Interviewer: What surface does the binder cover? The target is a DUF5615 domain-containing protein from Terriglobia: MKFLLDENLSELHAKTLRSMGHDVVSVVELGLSGADDLDVRDAAIEQARILVTLDADFANILRYPPANTPGVVRLRLHPAVEEAIDTMLRYAIPRLAGINLSGKLAVVDERKIRIRG

The starting design is a 93-residue minibinder: NRRKERRIRRLERKIKKYERKAYKLNRKGKKIRKRIERIEERIRRTRSPRRRRRLKRQLRRLTRQLNIVNAALFKVLAKLDILLDQLEAVERD

The predicted pose of the binder on its target:
């Protein structure tokens, strides 16, 4: 799978996804640190990458429609500490690998994965 | 009302307790990961097959320890998710 990580995901998380065989680029690597959510969404579309984000705003499908995107994965956890994010990625990403996420929003928490779109 | 406020305060204390546990487990996991990274570097540098085998055994032990810590962390996060849903429901009433 091809991923774009938002700026709140660390190099550890990129390494974890790459170790699973995925192609990963971060918002930081694209020089988009501090970019607004629409710029990040547009970058994911341009790069043909599934966006991985902690930002609740991407769950608002009226404002940020997942249509025309390669997909959005929103990680919902508190506290969003580095090892917890890593654990959630190791849980969620293998479970998403058999699913076509194009045009869809996957909302992930500690108990379930919900697909919308 | 006072009943609703007492329930909110009880939930908030519980959430704070589990948050502290999550931060403690995260710090423990990060320390283990730093040790893993140092051992991985030593494995890349060593020329001795005997030393390499010893380092790989240590790496496996630390990886198991990290997995145990992070499994505990994930359970704490699952509990927090339930408590936060409960707090949200009480606040809506």
């Amino acid at each position: 799978m091809k991923f774009l990580l938002d700026e709140n995901l660390s190099e550890l998380h990129a390494k974890t996804l790459r170790s699973m065989g995925h192609d990963v680029v971060s918002v930081v690597e694209l020089g988009l640190s501090g970019a607004d959510d629409l710029d990040v969404r547009d970058a994911a579309i341009e790069q043909a990458r599934i966006l991985v984000t902690l930002d609740a705003d991407f769950a608002n499908i009226l404002r940020y429609p997942p249509a025309n995107t390669p997909g959005v994965v929103r990680l919902r956890l508190h506290p969003a500490v580095e090892e917890a994010i890593d654990t959630m990625l190791r849980y969620a990403i293998p479970r998403l690998a058999g699913i076509n996420l194009s045009g869809k929003l996957a909302v992930v928490d500690e108990r379930k994965i919900r697909i919308r779109g | 009302n006072r009943r609703k406020e007492r329930r909110i305060r009880r939930l908030e204390r519980k959430i704070k307790k589990y948050e502290r546990k999550a931060y403690k487990l995260n710090r423990k996991g990060k320390k283990i990961r730093k040790r893993i990274e140092r051992i991985e570097e030593r494995i890349r540098r060593t020329r001795s097959p005997r030393r390499r085998r010893r380092l790989k055994r240590q790496l496996r032990r630390l990886t198991r320890q990290l997995n145990i810590v992070n499994a505990a962390l994930f359970k704490v996060l699952a509990k927090l998710d339930i408590l936060l849903d409960q707090l949200e429901a009480v606040e809506r009433d």

Designer: Its two helices lie across the target's H78, P79, V81 loop and the following helix, which carries E83, A84, T87, M88 and Y91. Nearby are the target's L12, R76, E110 and R111. Every structure and binding change here comes from computer prediction, with nothing measured at the bench.

Interviewer: What do the binder mutations R33->F and A78->S do?

Designer: They are expected to hurt badly, and the variant has no reliable pose. R33, on the first helix, lies against target L12 and forms salt bridges with target E83 and D86, which phenylalanine cannot do. A78, on the second, only grazes target E110. Lost charge pairing is a plausible cause, though the mutations aren't separated.

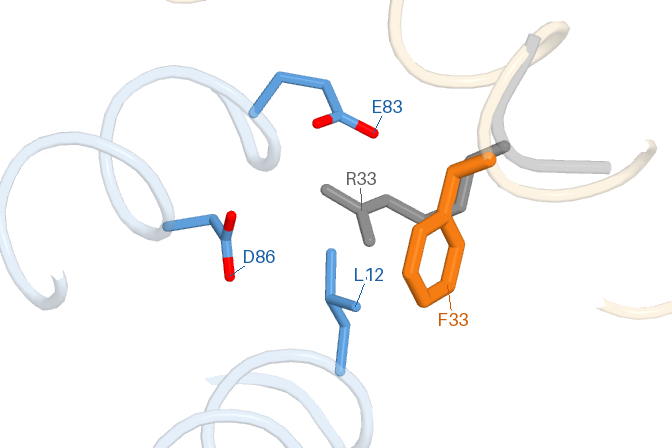
R33->F overlaid on the earlier pose near L12, E83 and D86, with the old side chain gray, the new one orange and target residues blue. The close-ups each come from a single predicted structure, whose polar contacts are dashed; the text counts only contacts that most of the models share.

Interviewer: And E19->T with I68->A?

Designer: That variant comes out ahead in the prediction and becomes the incumbent, the design to beat. E19, on the first helix, gives up its hydrogen bond and packing with target H78. Position 68, on the second, has no lasting contact either way. The contacts don't explain the gain.

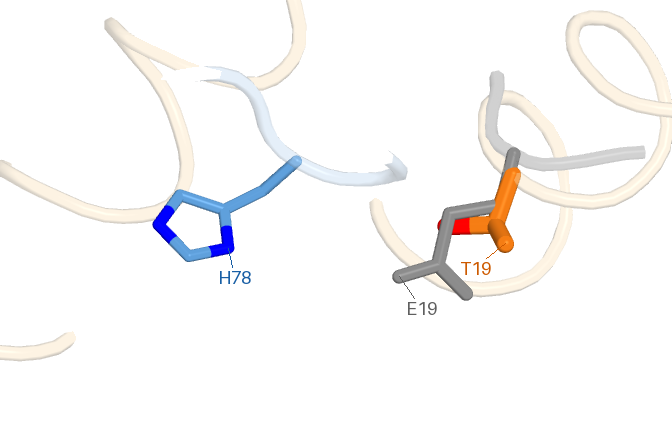
E19->T beside target H78.

Interviewer: Next, N26->R and L84->Q?

Designer: Binding is far less likely, by the model, with no dependable pose. N26, on the first helix, fits against target V81 and E83 and hydrogen-bonds to the latter's backbone. L84, on the second, rests on target H78. Arginine may be too long, or glutamine too polar.

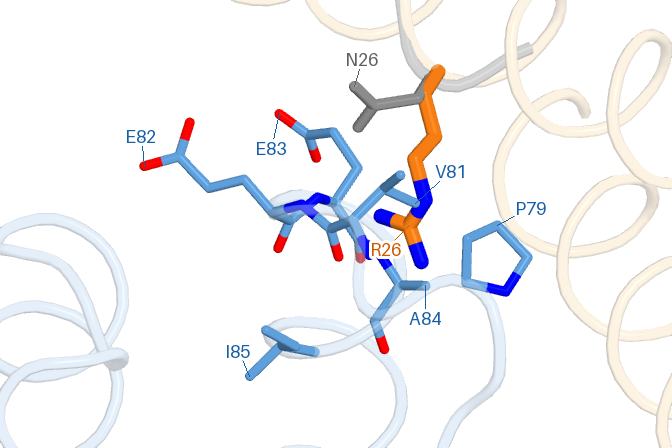
N26->R overlaid on the earlier pose near target V81, E82 and E83.

Interviewer: What about D81->S, on the second helix?

Designer: It is predicted to bind more tightly and is carried forward. The aspartate pairs with target R76 and R111, but also sits near the acidic D109 and E110 there. Neutral serine just brushes that E110. Relief from repulsion probably outweighs the lost salt bridges.

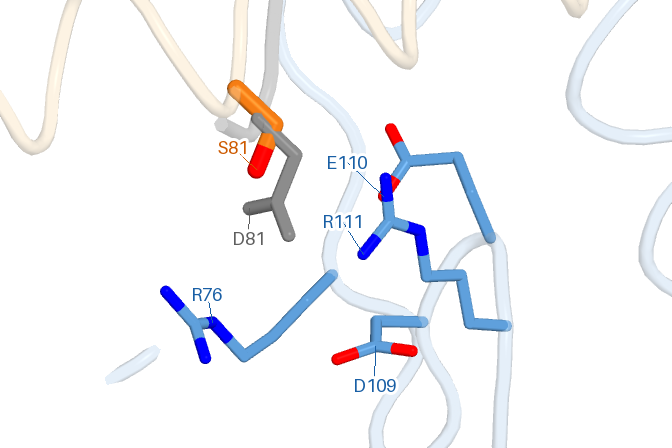
D81->S among target R76, D109, E110 and R111.

Interviewer: Then L25->K with L77->T?

Designer: The pair is expected to help, and both join the incumbent. Position 25, on the first helix, makes no persistent contact. On the second, leucine 77 packs against target P79, A84 and E110, whereas threonine meets target L77 and H78 and hydrogen-bonds to E110. The backbone of binder A78 also gains a bond to E110. These polar contacts may explain it, but neither mutation appears alone.

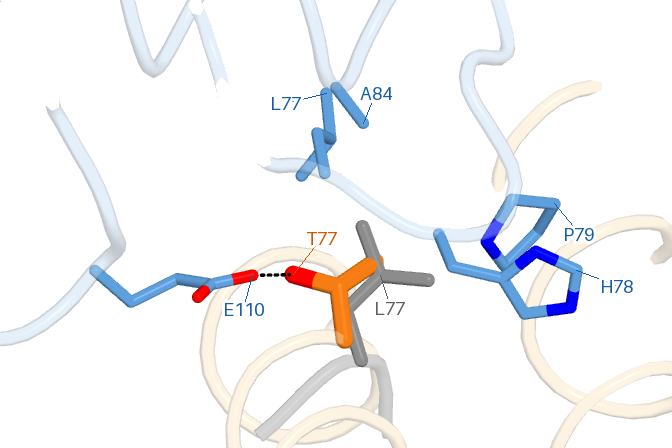
L77->T near target L77, H78 and E110.

Interviewer: How do Y23->F and L73->F fare?

Designer: They fall far behind in the prediction. F23, on the first helix, keeps the tyrosine's contacts with target P79 and V81. On the second, position 73 goes from touching target E83 and A84 to target L77, V81 and A84. Despite some new packing elsewhere, binder N26 loses its hold on target E83, and binder K30 its salt bridge to target E82. The larger ring may be displacing them, though the lost hydroxyl could also matter.

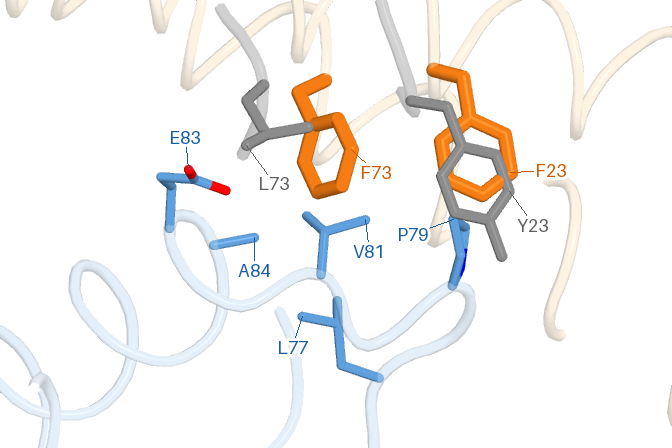
L73->F and Y23->F near target P79, V81, E83 and A84.

Interviewer: And T77->Y?

Designer: Much weaker binding is predicted. Tyrosine reaches further, adding target P79 and A84 and bonding to the P79 backbone. But the hydrogen bonds from binder positions 77 and 78 to target E110 vanish, and binder F74 leaves target Y91. The extra bulk seems to disturb its neighbors.

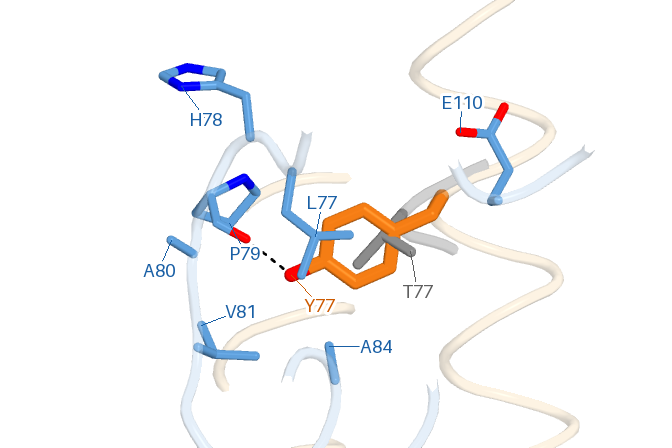
T77->Y near target H78, P79, A84 and E110.

Interviewer: What happens with T19->V and L73->R?

Designer: This variant is much less likely to bind, by the model, and its placement is uncertain. T19 hardly reaches target H78, while L73 sits against target E83 and A84. I suspect a long, charged side chain fits poorly there, even beside a glutamate, but valine may contribute.

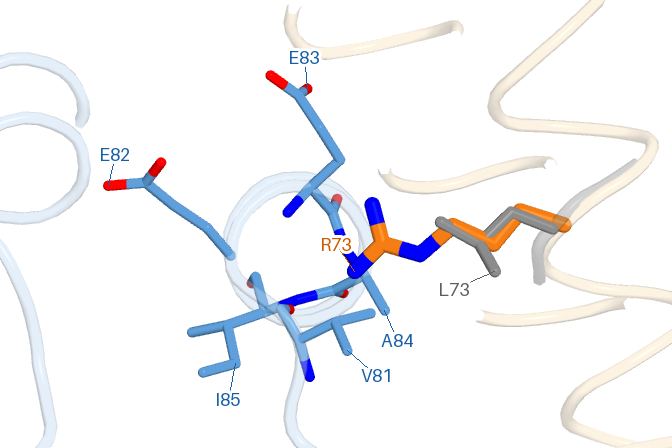
L73->R overlaid on the earlier pose near target V81, E83 and A84.

Interviewer: And L73->F together with F74->H?

Designer: They are expected to hurt severely, leaving no trustworthy pose. F74, on the second helix, covers target T87, M88, Y91 and E110, a largely nonpolar patch. Smaller, more polar histidine may cover it poorly, and F73 may crowd the L73 site.

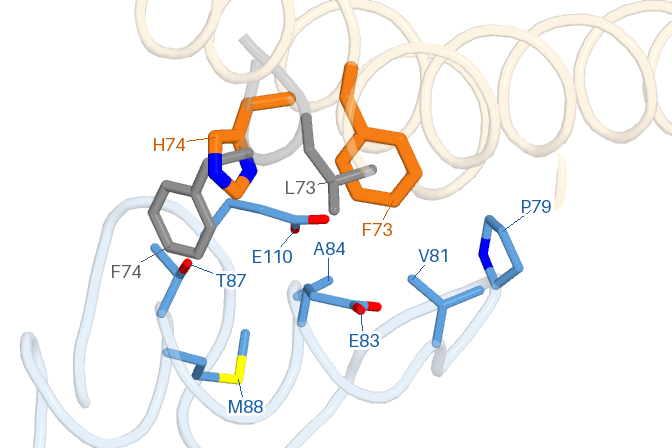
F74->H and L73->F near target E83, A84, T87 and M88.

Interviewer: What does S81->E do?

Designer: It comes out behind in the prediction. In the incumbent, the serine hydrogen-bonds to target R76. Glutamate makes a salt bridge there but puts negative charge back beside target D109 and E110. Both acids thus trail serine, which points to repulsion.

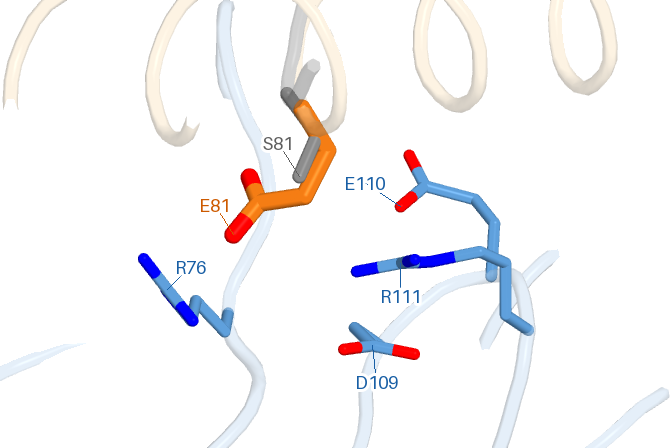
S81->E among target R76, D109, E110 and R111.

Interviewer: How about F74->N with D85->E?

Designer: Predicted binding drops steeply, and no clear pose emerges. Asparagine lacks the ring that covers target M88 and Y91. D85, on the second helix, pairs with target R76, and glutamate keeps the charge but lengthens the reach. Losing the ring is the likelier cause, though that is an inference.

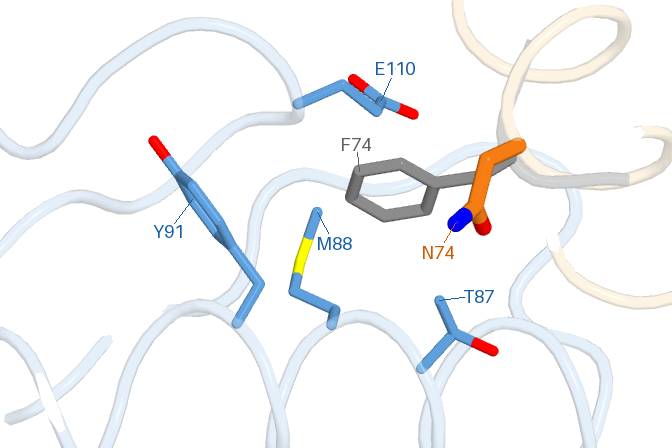
F74->N overlaid on the earlier pose near target T87, M88, Y91 and E110.

Interviewer: And E37->N, on the first helix?

Designer: The prediction is about level, so the incumbent stays. Glutamate has no regular partner, and asparagine only skims target K15. Binder A78 loses its backbone bond to target E110, suggesting that this bond is not decisive by itself.

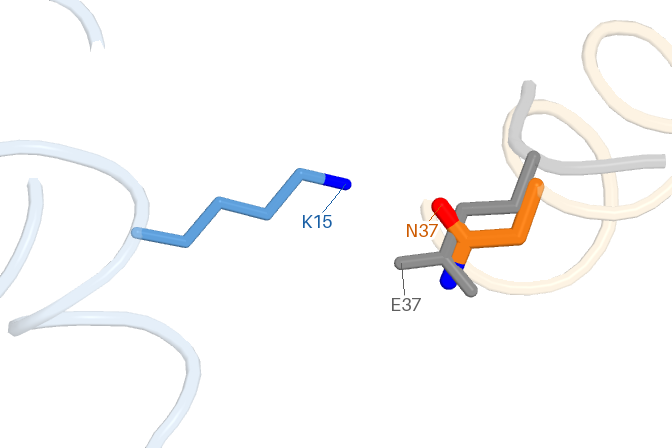
E37->N near target K15.

Interviewer: What about G29->A, in the same helix?

Designer: Expected binding is essentially unchanged, and it isn't kept. Alanine rests on target E83, which glycine scarcely reaches, and binder L73 picks up target V81. There seems to be room for a methyl group, but little reward.

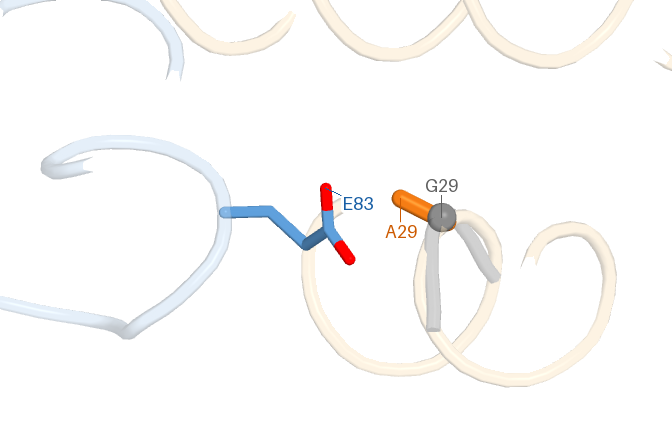
G29->A beside target E83.

Interviewer: Now R33->F with F74->W?

Designer: That is predicted to bind far more weakly. Tryptophan touches the same target residues as F74, though binder A78 loses its bond to target E110. F33 keeps target L12 but loses the salt bridges to target E83 and D86. Those losses could explain it, without clearing tryptophan.

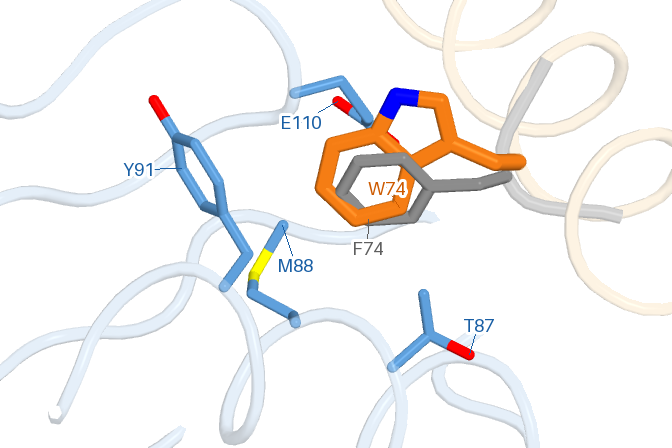
F74->W near target T87, M88, Y91 and E110.

Interviewer: And R33->M alone?

Designer: It lands far behind in the prediction, without a settled pose. Methionine is long and flexible like arginine, but uncharged. This isolates position 33 and suggests that nonpolar contact with target L12 cannot replace pairing with target E83 and D86.

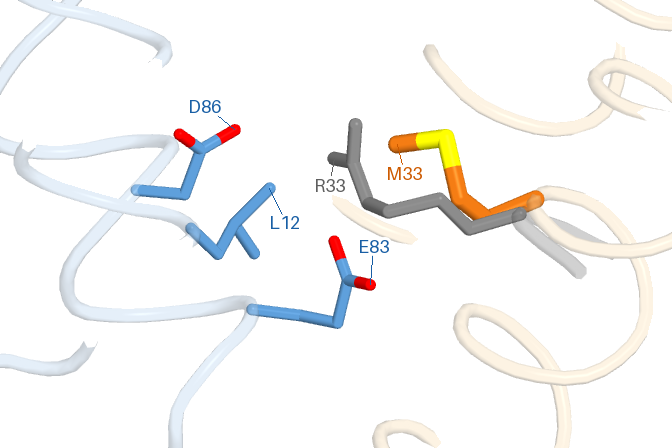
R33->M near target L12, E83 and D86.

Interviewer: What of N26->R with R33->I?

Designer: The model makes binding much less likely and cannot place the variant with confidence. Isoleucine cannot pair with the target's acids, and arginine replaces the asparagine bonded to the target's E83 backbone. Moving the positive charge along the helix apparently doesn't compensate.

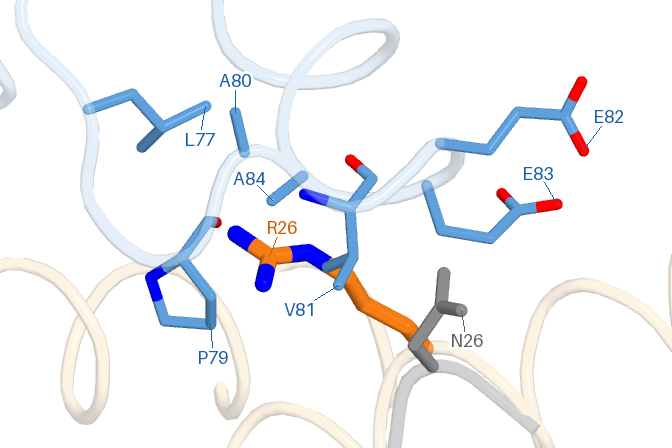
N26->R overlaid on the earlier pose near target V81, E82 and E83.

Interviewer: And R33->H?

Designer: It is expected to hurt, though less than methionine. Histidine touches target L12 and E83 and hydrogen-bonds to E83, but the salt bridges go. Binder L73 gains target V81, while binder F74 loses target Y91. A hydrogen bond seems to replace part of what arginine supplies.

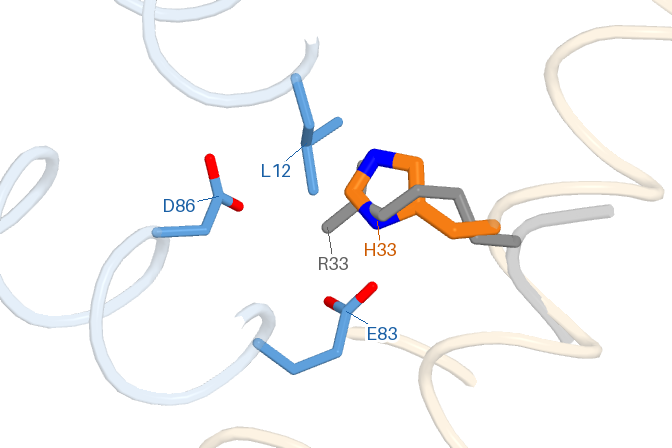
R33->H near target L12, E83 and D86.

Interviewer: Which design is best overall?

Designer: The one carrying E19->T, L25->K, I68->A, L77->T and D81->S. It comes out far ahead of the start in the prediction, with a confidently modelled interface. Its sequence is: NRRKERRIRRLERKIKKYTRKAYKKNRKGKKIRKRIERIEERIRRTRSPRRRRRLKRQLRRLTRQLNAVNAALFKVTAKLSILLDQLEAVERD

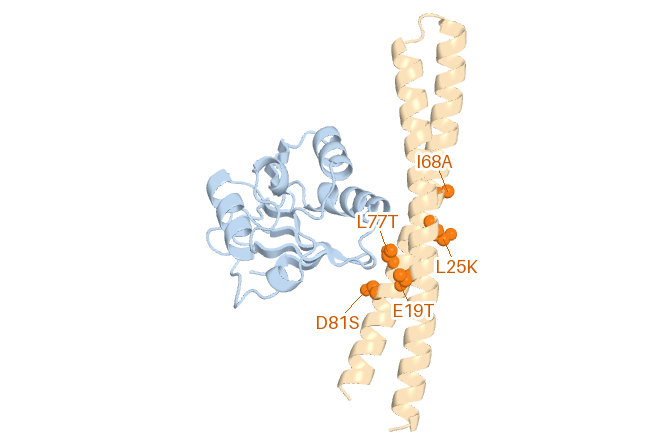
The final complex, with the target pale blue, the binder pale orange and side chains that differ from the start as orange spheres.

Interviewer: So what does this target want from a binder?

Designer: On the binder's first helix, the predictions favor arginine at 33, against target E83 and D86. They retain N26 at the target's E83 backbone, K30 by target E82, and Y23 on target P79 and V81. On the second helix, they favor small, neutral, polar side chains at 77 and 81, near target E110 and R76. They also retain N70 bonded to target E83, L73 against target A84, F74 over target M88 and Y91, L84 on target H78, and D85 paired with target R76.

They disfavor losing the charge at binder position 33, an acid at 81 and a bulky ring at 77. Larger residues at 26 or 73 and replacements for F74 also look risky, though that evidence comes only from paired mutations.